The target is an HPr family phosphocarrier protein.

Target sequence: MGILNSKTNSNSDPEDPNSNKVVREFVVGNKLGLHARPAAMFVRIANRYNSEIWVEKDGEEINGKSIMGLMLLAAGCGSRLKVTAIGPDARDAVGDLQELISRKFDEE

Starting nanobody, numbered sequentially along the chain: EVQLVESGGGLVQAGESLRLSCAASGSTPNISVLGWYRQPPGKQREGVAAISFDDITEYAESVKGRFAISKANAKNTVYLQMNSLRPEDTAVYYCKVVLGSDAYWGQGTQVTVSS

This is the structural model for those sequences.
């Protein structure tokens, strides 16, 4: 009964292409952290997508399409952020946000 | 080294107004964003309103059109004007300020709206 017995035991796999939910953890790498300019860049990307975007730091979750919410996280250099995207374009949204964060928001 | 003192809470009747204040004292250069949160009885704390240093504002949908956030930079004070209050606005209201990568919370002020 090999084929009928699934080896995959995923209830929620953020990398599953059939899932509308993607979860990825990032580290803020720019010296000044998630101040107004990086927050605006993040939101500009997030607003390209229909998916809900949520950002969590230290148990506080905010709307990733809210500049003020992102700034209120007080996410300095080295902060760990958990980004959750929910919707049909969630993978593309997280991919673009990952690239922005990996570039340190184009800052030192 | 930043201390936040909220004031202005109290007991009011539905339809009335209150104005909350949050005064920041201590070393307060470079406040980047200020916000008001609330914790209704038996619920988690939720964001209500925020204002950036350059006066960009955002509001929770449940309070748009009724609440207004403002600040007086010379006094290092943020305000929340709450109009047309409803019983569901009953909560402890907290201010939060962000300086660089540090966040500070006030002690909270109770707002109770009776029908």
């Amino acid at each position: 009964m090999g084929i009928l017995n699934s080896k995959t035991n995923s209830n929620s796999d953020p990398e599953d292409p059939n899932s509308n939910k993607v979860v990825r953890e990032f580290v803020v790498g720019n010296k000044l952290g998630l101040h107004a300019r990086p927050a605006a860049m993040f939101v500009r990307i997030a607003n390209r997508y229909n998916s809900e975007i949520w950002v969590e730091k230290d148990g506080e979750e905010i709307n990733g399409k809210s500049i003020m919410g992102l700034m209120l996280l007080a996410a300095g250099c080295g902060s760990r952020l958990k980004v959750t995207a929910i919707g049909p374009d969630a993978r593309d949204a997280v991919g673009d946000l990952q690239e922005l964060i990996s570039r340190k928001f184009d800052e030192e | 080294e930043v201390q936040l003192v909220e004031s202005g809470g109290g007991l009011v009747q539905a339809g009335e107004s209150l104005r909350l204040s949050c005064a920041a004292s201590g070393s307060t250069p470079n406040i980047s964003v200020l916000g008001w949160y609330r914790q209704p009885p038996g619920k988690q704390r939720e964001g209500v309103a925020a204002i950036s240093f350059d006066d960009i504002t955002e509001y929770a949908e449940s309070v748009k059109g009724r609440f207004a956030i403002s600040k007086a930079n010379a006094k290092n004070t943020v305000y929340l004007q709450m109009n047309s209050l409803r019983p569901e606005d009953t909560a402890v209201y907290y201010c939060k300020v962000v300086l660089g990568s540090d966040a500070y919370w006030g002690q909270g002020t109770q707002v109770t709206v009776s029908s």

All structures and binding outcomes here are computed, and none has been checked by experiment.

## Mutant 1: positions 32 and 52

What happens when the binder's Ser32 goes to Asp in CDR1 and Ser52 to Leu in CDR2?

Prediction: The mutant scores far below the starting sequence, which remains the parent. Ser32 grazed target Met71 and Ser52 rested against target Met68, but the mutant has no reliable placement. A charge or extra bulk beside these helical methionines could be responsible.

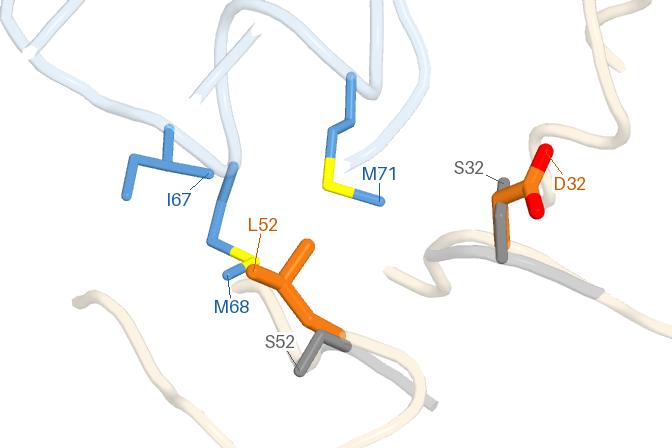
Ser52 to Leu and Ser32 to Asp, laid onto the parent's pose near target Ile67, Met68 and Met71, with old side chains gray, new ones orange and target residues blue. Only one of the repeated predictions is pictured each time, with dashes for its possible hydrogen bonds; some don't hold up in repeat predictions, and the text doesn't count them.

## Mutant 2: positions 33, 101 and 102

How does the binder fare with Val33 to Asp in CDR1, plus Ser101 to Thr and Asp102 to Ser in CDR3?

Prediction: It ranks far worse than the parent sequence, with no dependable pose. Val33 sat against target Met71 and Leu72, while the CDR3 pair only brushed the target. Burying a carboxylate against nonpolar side chains is costly, making Asp33 the likeliest cause.

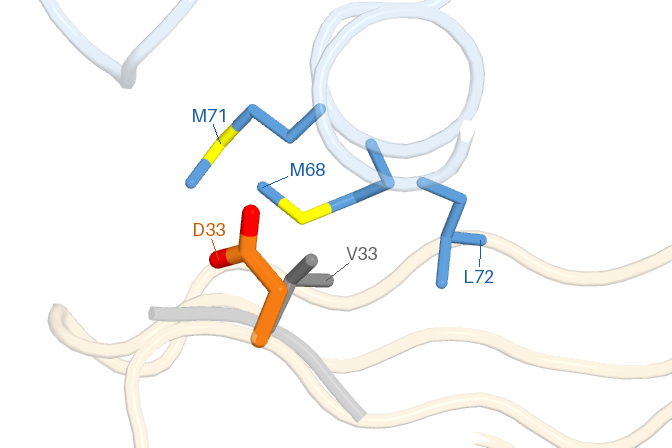
Val33 to Asp, laid onto the parent's pose beside target Met68, Met71 and Leu72.

## Mutant 3: positions 50, 52 and 56

What follows from Ala50 to Leu, Ser52 to Lys and Ile56 to Trp, all in CDR2?

Prediction: The modelled interaction gets much weaker, and the mutations are dropped. All three original residues leaned on target Met68. Enlarging them together may crowd it, though the resulting pose is too uncertain to tell.

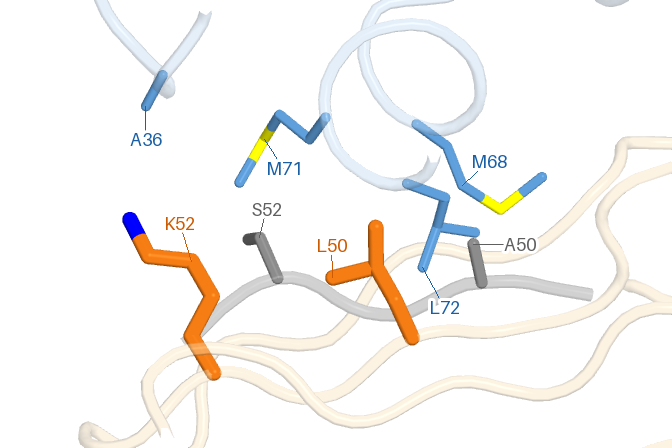
Ala50 to Leu and Ser52 to Lys, with target Ala36, Met68, Met71 and Leu72.

## Mutant 4: positions 52 and 56

What about Ser52 to Gln with Ile56 to Thr?

Prediction: The mutant ranks about level with the parent, which is kept. The binder shifts, and both positions move from target Met68 to Ala36, whose backbone hydrogen-bonds with Gln52. Binder Ala50 and Glu58 gain packing on target Leu72 and Ile67, respectively, and binder Ser101 gains a backbone hydrogen bond to target Lys57. However, binder Tyr37 loses its hydrogen bond to target Glu60, as does binder Glu58 to target Ser66. Gains and losses appear to cancel.

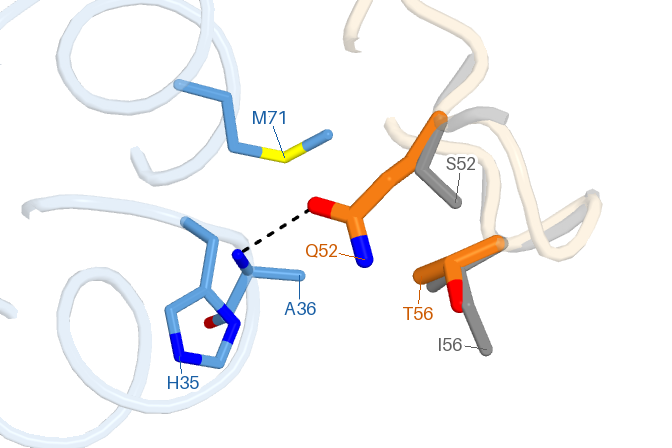
Ser52 to Gln and Ile56 to Thr near target His35, Ala36 and Met71, with the parent laid onto the new pose.

## Mutant 5: positions 35 and 101

How do Gly35 to Tyr in CDR1 and Ser101 to Gln in CDR3 affect the ranking?

Prediction: The pair ranks worse and is discarded. Gly35 skimmed target Leu72, and Ser101 skimmed target loop residues including Ala74. In a different pose, Tyr35 lies against target Met71, Leu72 and Ala74 and hydrogen-bonds to the Met71 backbone, while Gln101 bonds to the backbone of target Gly78. These new contacts apparently do not make up for leaving the original arrangement.

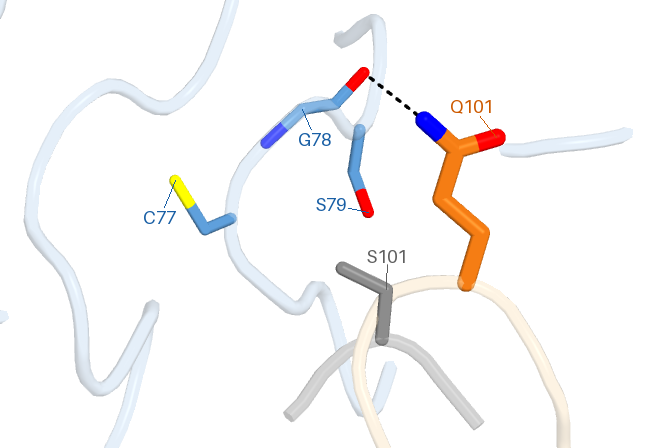
Ser101 to Gln near target Cys77, Gly78 and Ser79, with the parent laid onto the new pose.

## Mutant 6: positions 55, 56 and 102

What comes of Asp55 to Gly and Ile56 to Tyr in CDR2, with Asp102 to Asn in CDR3?

Prediction: Predicted affinity increases, and this mutant becomes the parent sequence. Position 55 has no stable contact in either form, Tyr56 touches target Met68 more lightly than Ile did, and position 102 still just reaches target Ala74. The contacts do not explain the gain. Removing two negative charges or freeing the CDR2 backbone with glycine might contribute.

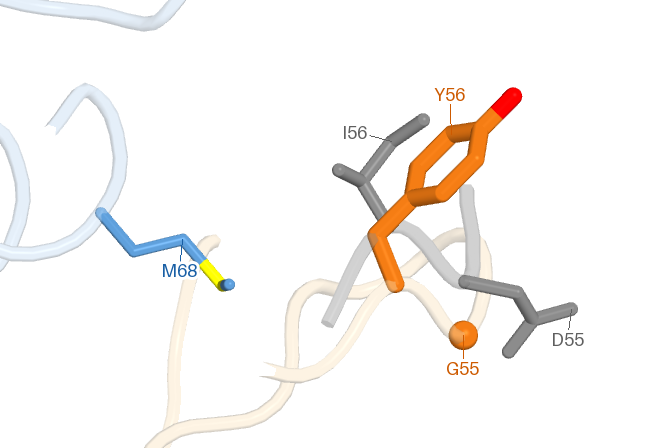
Ile56 to Tyr and Asp55 to Gly, with target Met68.

## Mutant 7: positions 34 and 99

How does the binder respond to Leu34 to Ala in CDR1 and Leu99 to Gln in CDR3?

Prediction: The mutant scores above the parent and replaces it, carrying mutant 6's changes along. Position 34 grazes target Leu72 before and after, and position 99 stays without a lasting contact. The benefit may be indirect, perhaps through how the loops hold the neighboring binder residues Val33 and Val98 against the target.

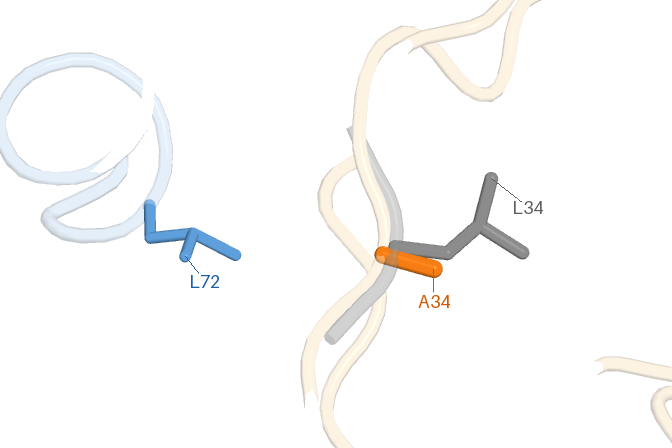
Leu34 to Ala, with target Leu72.

## Mutant 8: positions 33 and 52

What is the effect of Val33 to Ala together with Ser52 to Met?

Prediction: The pair is predicted to diminish binding sharply, so the parent stands. In this parent, Val33 nestles against target Met68, Met71 and Leu72, while Ser52 only brushes Met68. The mutant finds no convincing pose. Alanine is nonpolar like valine but may be too small to cover that patch, though Met52 could also be at fault.

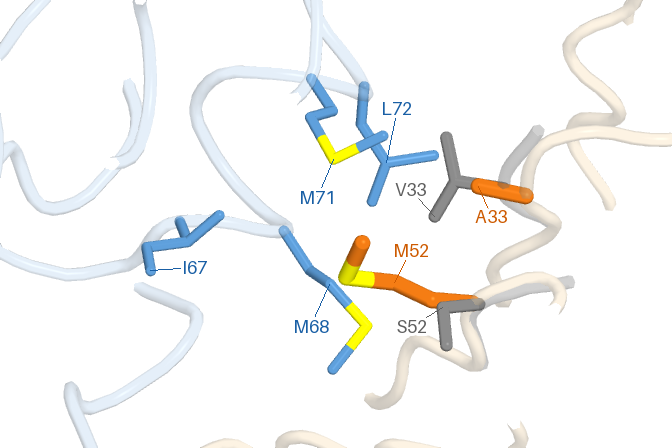
Val33 to Ala and Ser52 to Met, laid onto the parent's pose near target Ile67, Met68, Met71 and Leu72.

## Mutant 9: positions 35, 52 and 98

Where do Gly35 to Trp, Ser52 to Asp and, in CDR3, Val98 to Met leave the design?

Prediction: It falls far below the parent and cannot be placed with confidence. Val98 fitted against target Leu72 and Ala74, Gly35 lay close to Leu72, and Ser52 lay close to target Met68. Larger side chains may crowd Leu72, and Asp52 would bring charge to a nonpolar surface.

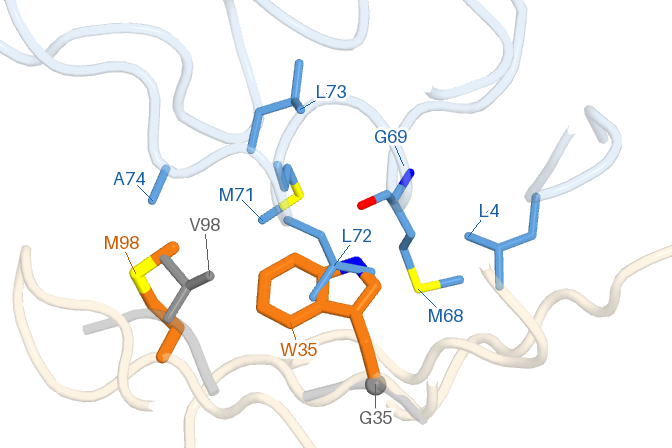
Val98 to Met and Gly35 to Trp, laid onto the parent's pose near target Leu4, Met68, Gly69, Met71, Leu72, Leu73 and Ala74.

## Mutant 10: positions 32, 34 and 53

What if Ser32 goes to Leu and Ala34 to Met in CDR1, and Phe53 to Ser in CDR2?

Prediction: The modelled interaction gets weaker, and the parent is retained. Leu32 loses serine's faint contact with target Met71, Met34 grazes target Leu72 as alanine did, and position 53 remains unengaged. Binder Ala50 also loses its packing on target Leu4. The added hydrophobic bulk thus buys no new contact.

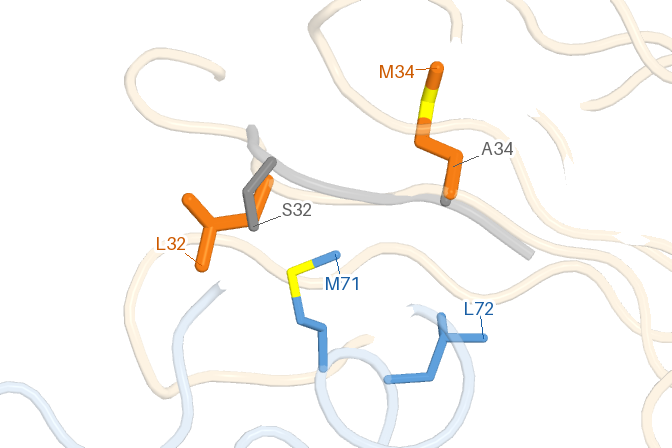
Ser32 to Leu and Ala34 to Met, with target Met71 and Leu72.

## Mutant 11: positions 51 and 96

How do Ile51 to Leu in CDR2 and Lys96 to His in CDR3 compare with the parent?

Prediction: They rank much worse and are set aside. Lys96 formed a salt bridge with Glu60 on a target strand, lay against target Leu72 and hydrogen-bonded to its backbone. In a changed pose, His96 keeps only that backbone bond, and position 51 grazes target Met71 instead of Met68. Histidine is shorter and mostly neutral, so the missing salt bridge plausibly explains much of the drop.

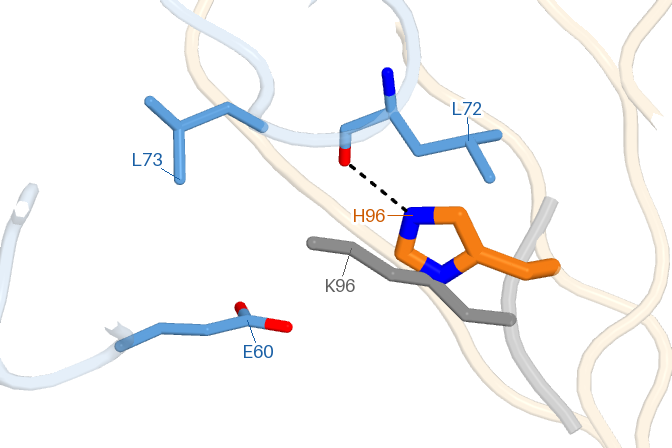
Lys96 to His, with target Glu60, Leu72 and Leu73.

## Mutant 12: positions 57, 98 and 103

What results from Thr57 to Phe in CDR2, with Val98 to Phe and Ala103 to Leu in CDR3?

Prediction: Predicted affinity decreases steeply, leaving the parent in place. The binder docks differently. Phe98 meets target Ala74 and Gly76 but gives up valine's contact with Leu72. Leu103 presses more closely on target Ala74, while Phe57 loses threonine's light touch on target Met68. The ring at 98 may be too large for valine's place.

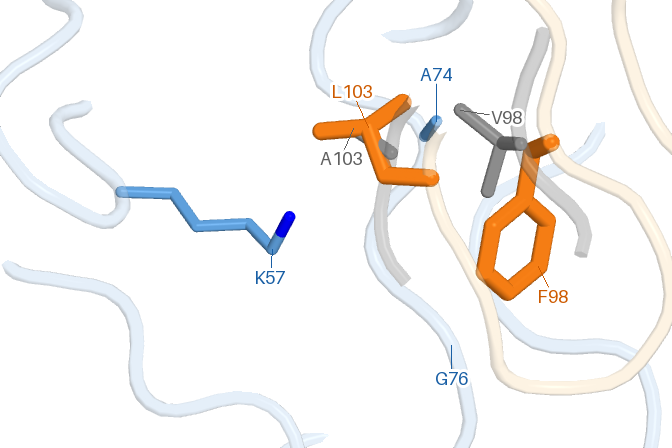
Val98 to Phe and Ala103 to Leu near target Lys57, Ala74 and Gly76, with the parent laid onto the new pose.

## Mutant 13: positions 52, 58 and 101

What do Ser52 to Phe and Glu58 to Asp in CDR2 do alongside Ser101 to Thr?

Prediction: The mutant scores well below the parent, and its pose is unreliable. Glu58 hydrogen-bonded to target Ser66 and rested on Met68, whereas both binder serines made only glancing contacts. Aspartate keeps the charge but may lack the reach, and Phe52 adds considerable bulk nearby.

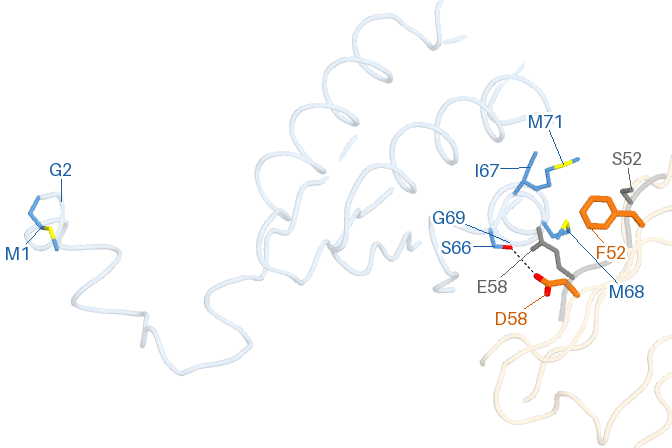
Glu58 to Asp and Ser52 to Phe, with target Met1, Gly2, Ser66, Ile67, Met68, Gly69 and Met71.

## Mutant 14: positions 58, 59 and 102

What about Glu58 to Met and Tyr59 to Lys in CDR2, plus Asn102 to Ile?

Prediction: This combination ranks far worse and is not kept. The pose shifts, and Met58 lies against target Ile67, Met68 and Met71 but cannot replace the hydrogen bond to Ser66. Lys59 loses tyrosine's backbone pairing with target Leu4, while Ile102 still just reaches target Ala74.

Binder Ala50 gains target Leu72, and binder Ser101 gains a backbone bond to target Lys57. Yet binder Val33 leaves target Met68, and the hydrogen bonds from binder Tyr37 and Gly47 to target Glu60 and Asn5, respectively, disappear. Extra packing seems a poor exchange for these polar anchors.

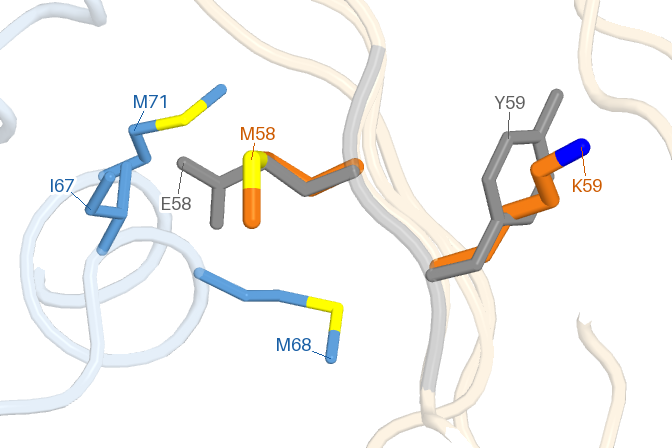
Glu58 to Met and Tyr59 to Lys near target Ile67, Met68 and Met71, with the parent laid onto the new pose.

## Mutant 15: positions 33, 35 and 102

How does Val33 to Ala fare with Gly35 to Ser and Asn102 to Gly?

Prediction: The modelled interaction gets far weaker, with no trustworthy pose, and the parent stays. Gly35 and Asn102 had only marginal contacts, with target Leu72 and Ala74. Ala33 is shared with mutant 8, which strengthens the suspicion that the target's helical patch needs valine's bulk, although neither mutant tests it alone.

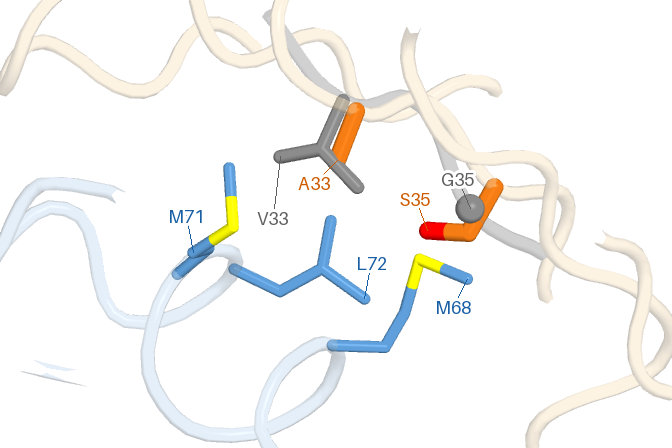
Val33 to Ala and Gly35 to Ser, with target Met68, Met71 and Leu72.

## Mutant 16: positions 59 and 101

What happens with Tyr59 to Val and Ser101 to Arg?

Prediction: The pair is predicted to diminish binding and is dropped. Arg101 only skims target Leu32, Ala74 and Gly76, as serine did. Val59 loses the backbone pairing with target Leu4, and binder Gly47 loses its bond to target Asn5. Both also vanished in mutant 14, so tyrosine may help position the backbone for them.

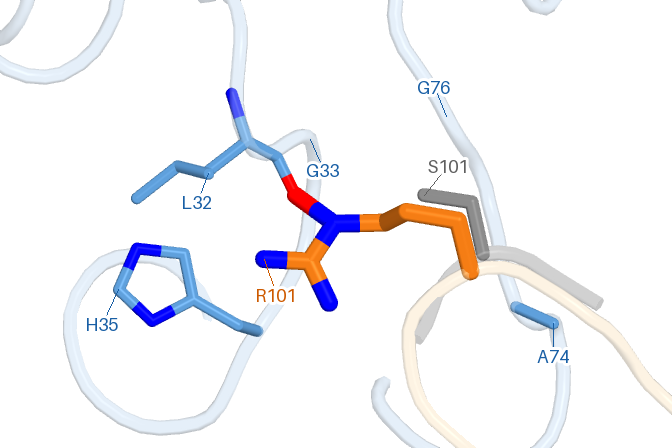
Ser101 to Arg, with target Leu32, Gly33, His35, Ala74 and Gly76.

## What the predictions favor

Mutant 7 is the best design overall, carrying Leu34 to Ala, Asp55 to Gly, Ile56 to Tyr, Leu99 to Gln and Asp102 to Asn. It ranks better than the start, with moderate confidence in its modelled interface.

Final sequence: EVQLVESGGGLVQAGESLRLSCAASGSTPNISVAGWYRQPPGKQREGVAAISFDGYTEYAESVKGRFAISKANAKNTVYLQMNSLRPEDTAVYYCKVVQGSNAYWGQGTQVTVSS

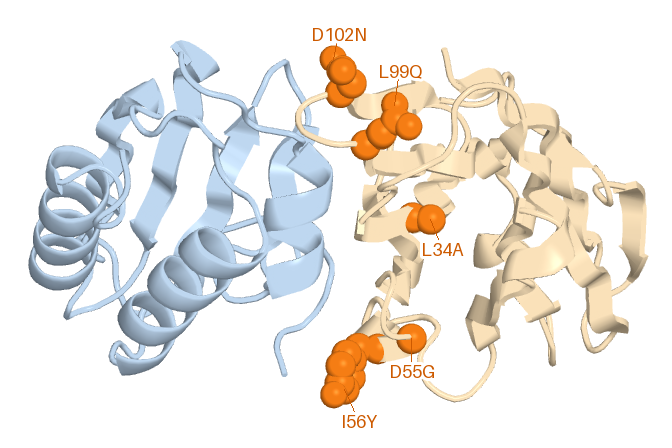
The whole final complex, with the target pale blue, the binder pale orange and side chains that differ from the start as orange spheres.

The predictions favor compact nonpolar side chains over the target's Met68, Met71, Leu72 and Ala74, supplied by binder Val33, Ala50 and Val98. Around them, the binder offers a long positive side chain at Lys96 and a hydroxyl at framework Tyr37 for target Glu60, and a glutamate at 58 for target Ser66. The backbones of binder Tyr59 and Gly47 hold Leu4 and Asn5 in the target's N-terminal loop.

Since mutations always came in groups, the needs of each position are inferred. The predictions argue against shrinking or charging binder Val33, enlarging Gly35, Ala50 or Val98, and giving up the polar anchors. Ser52 is also safest left alone, as only the mutant with glutamine there held level. The favored designs keep these residues and vary positions at the edge of the interface or outside it.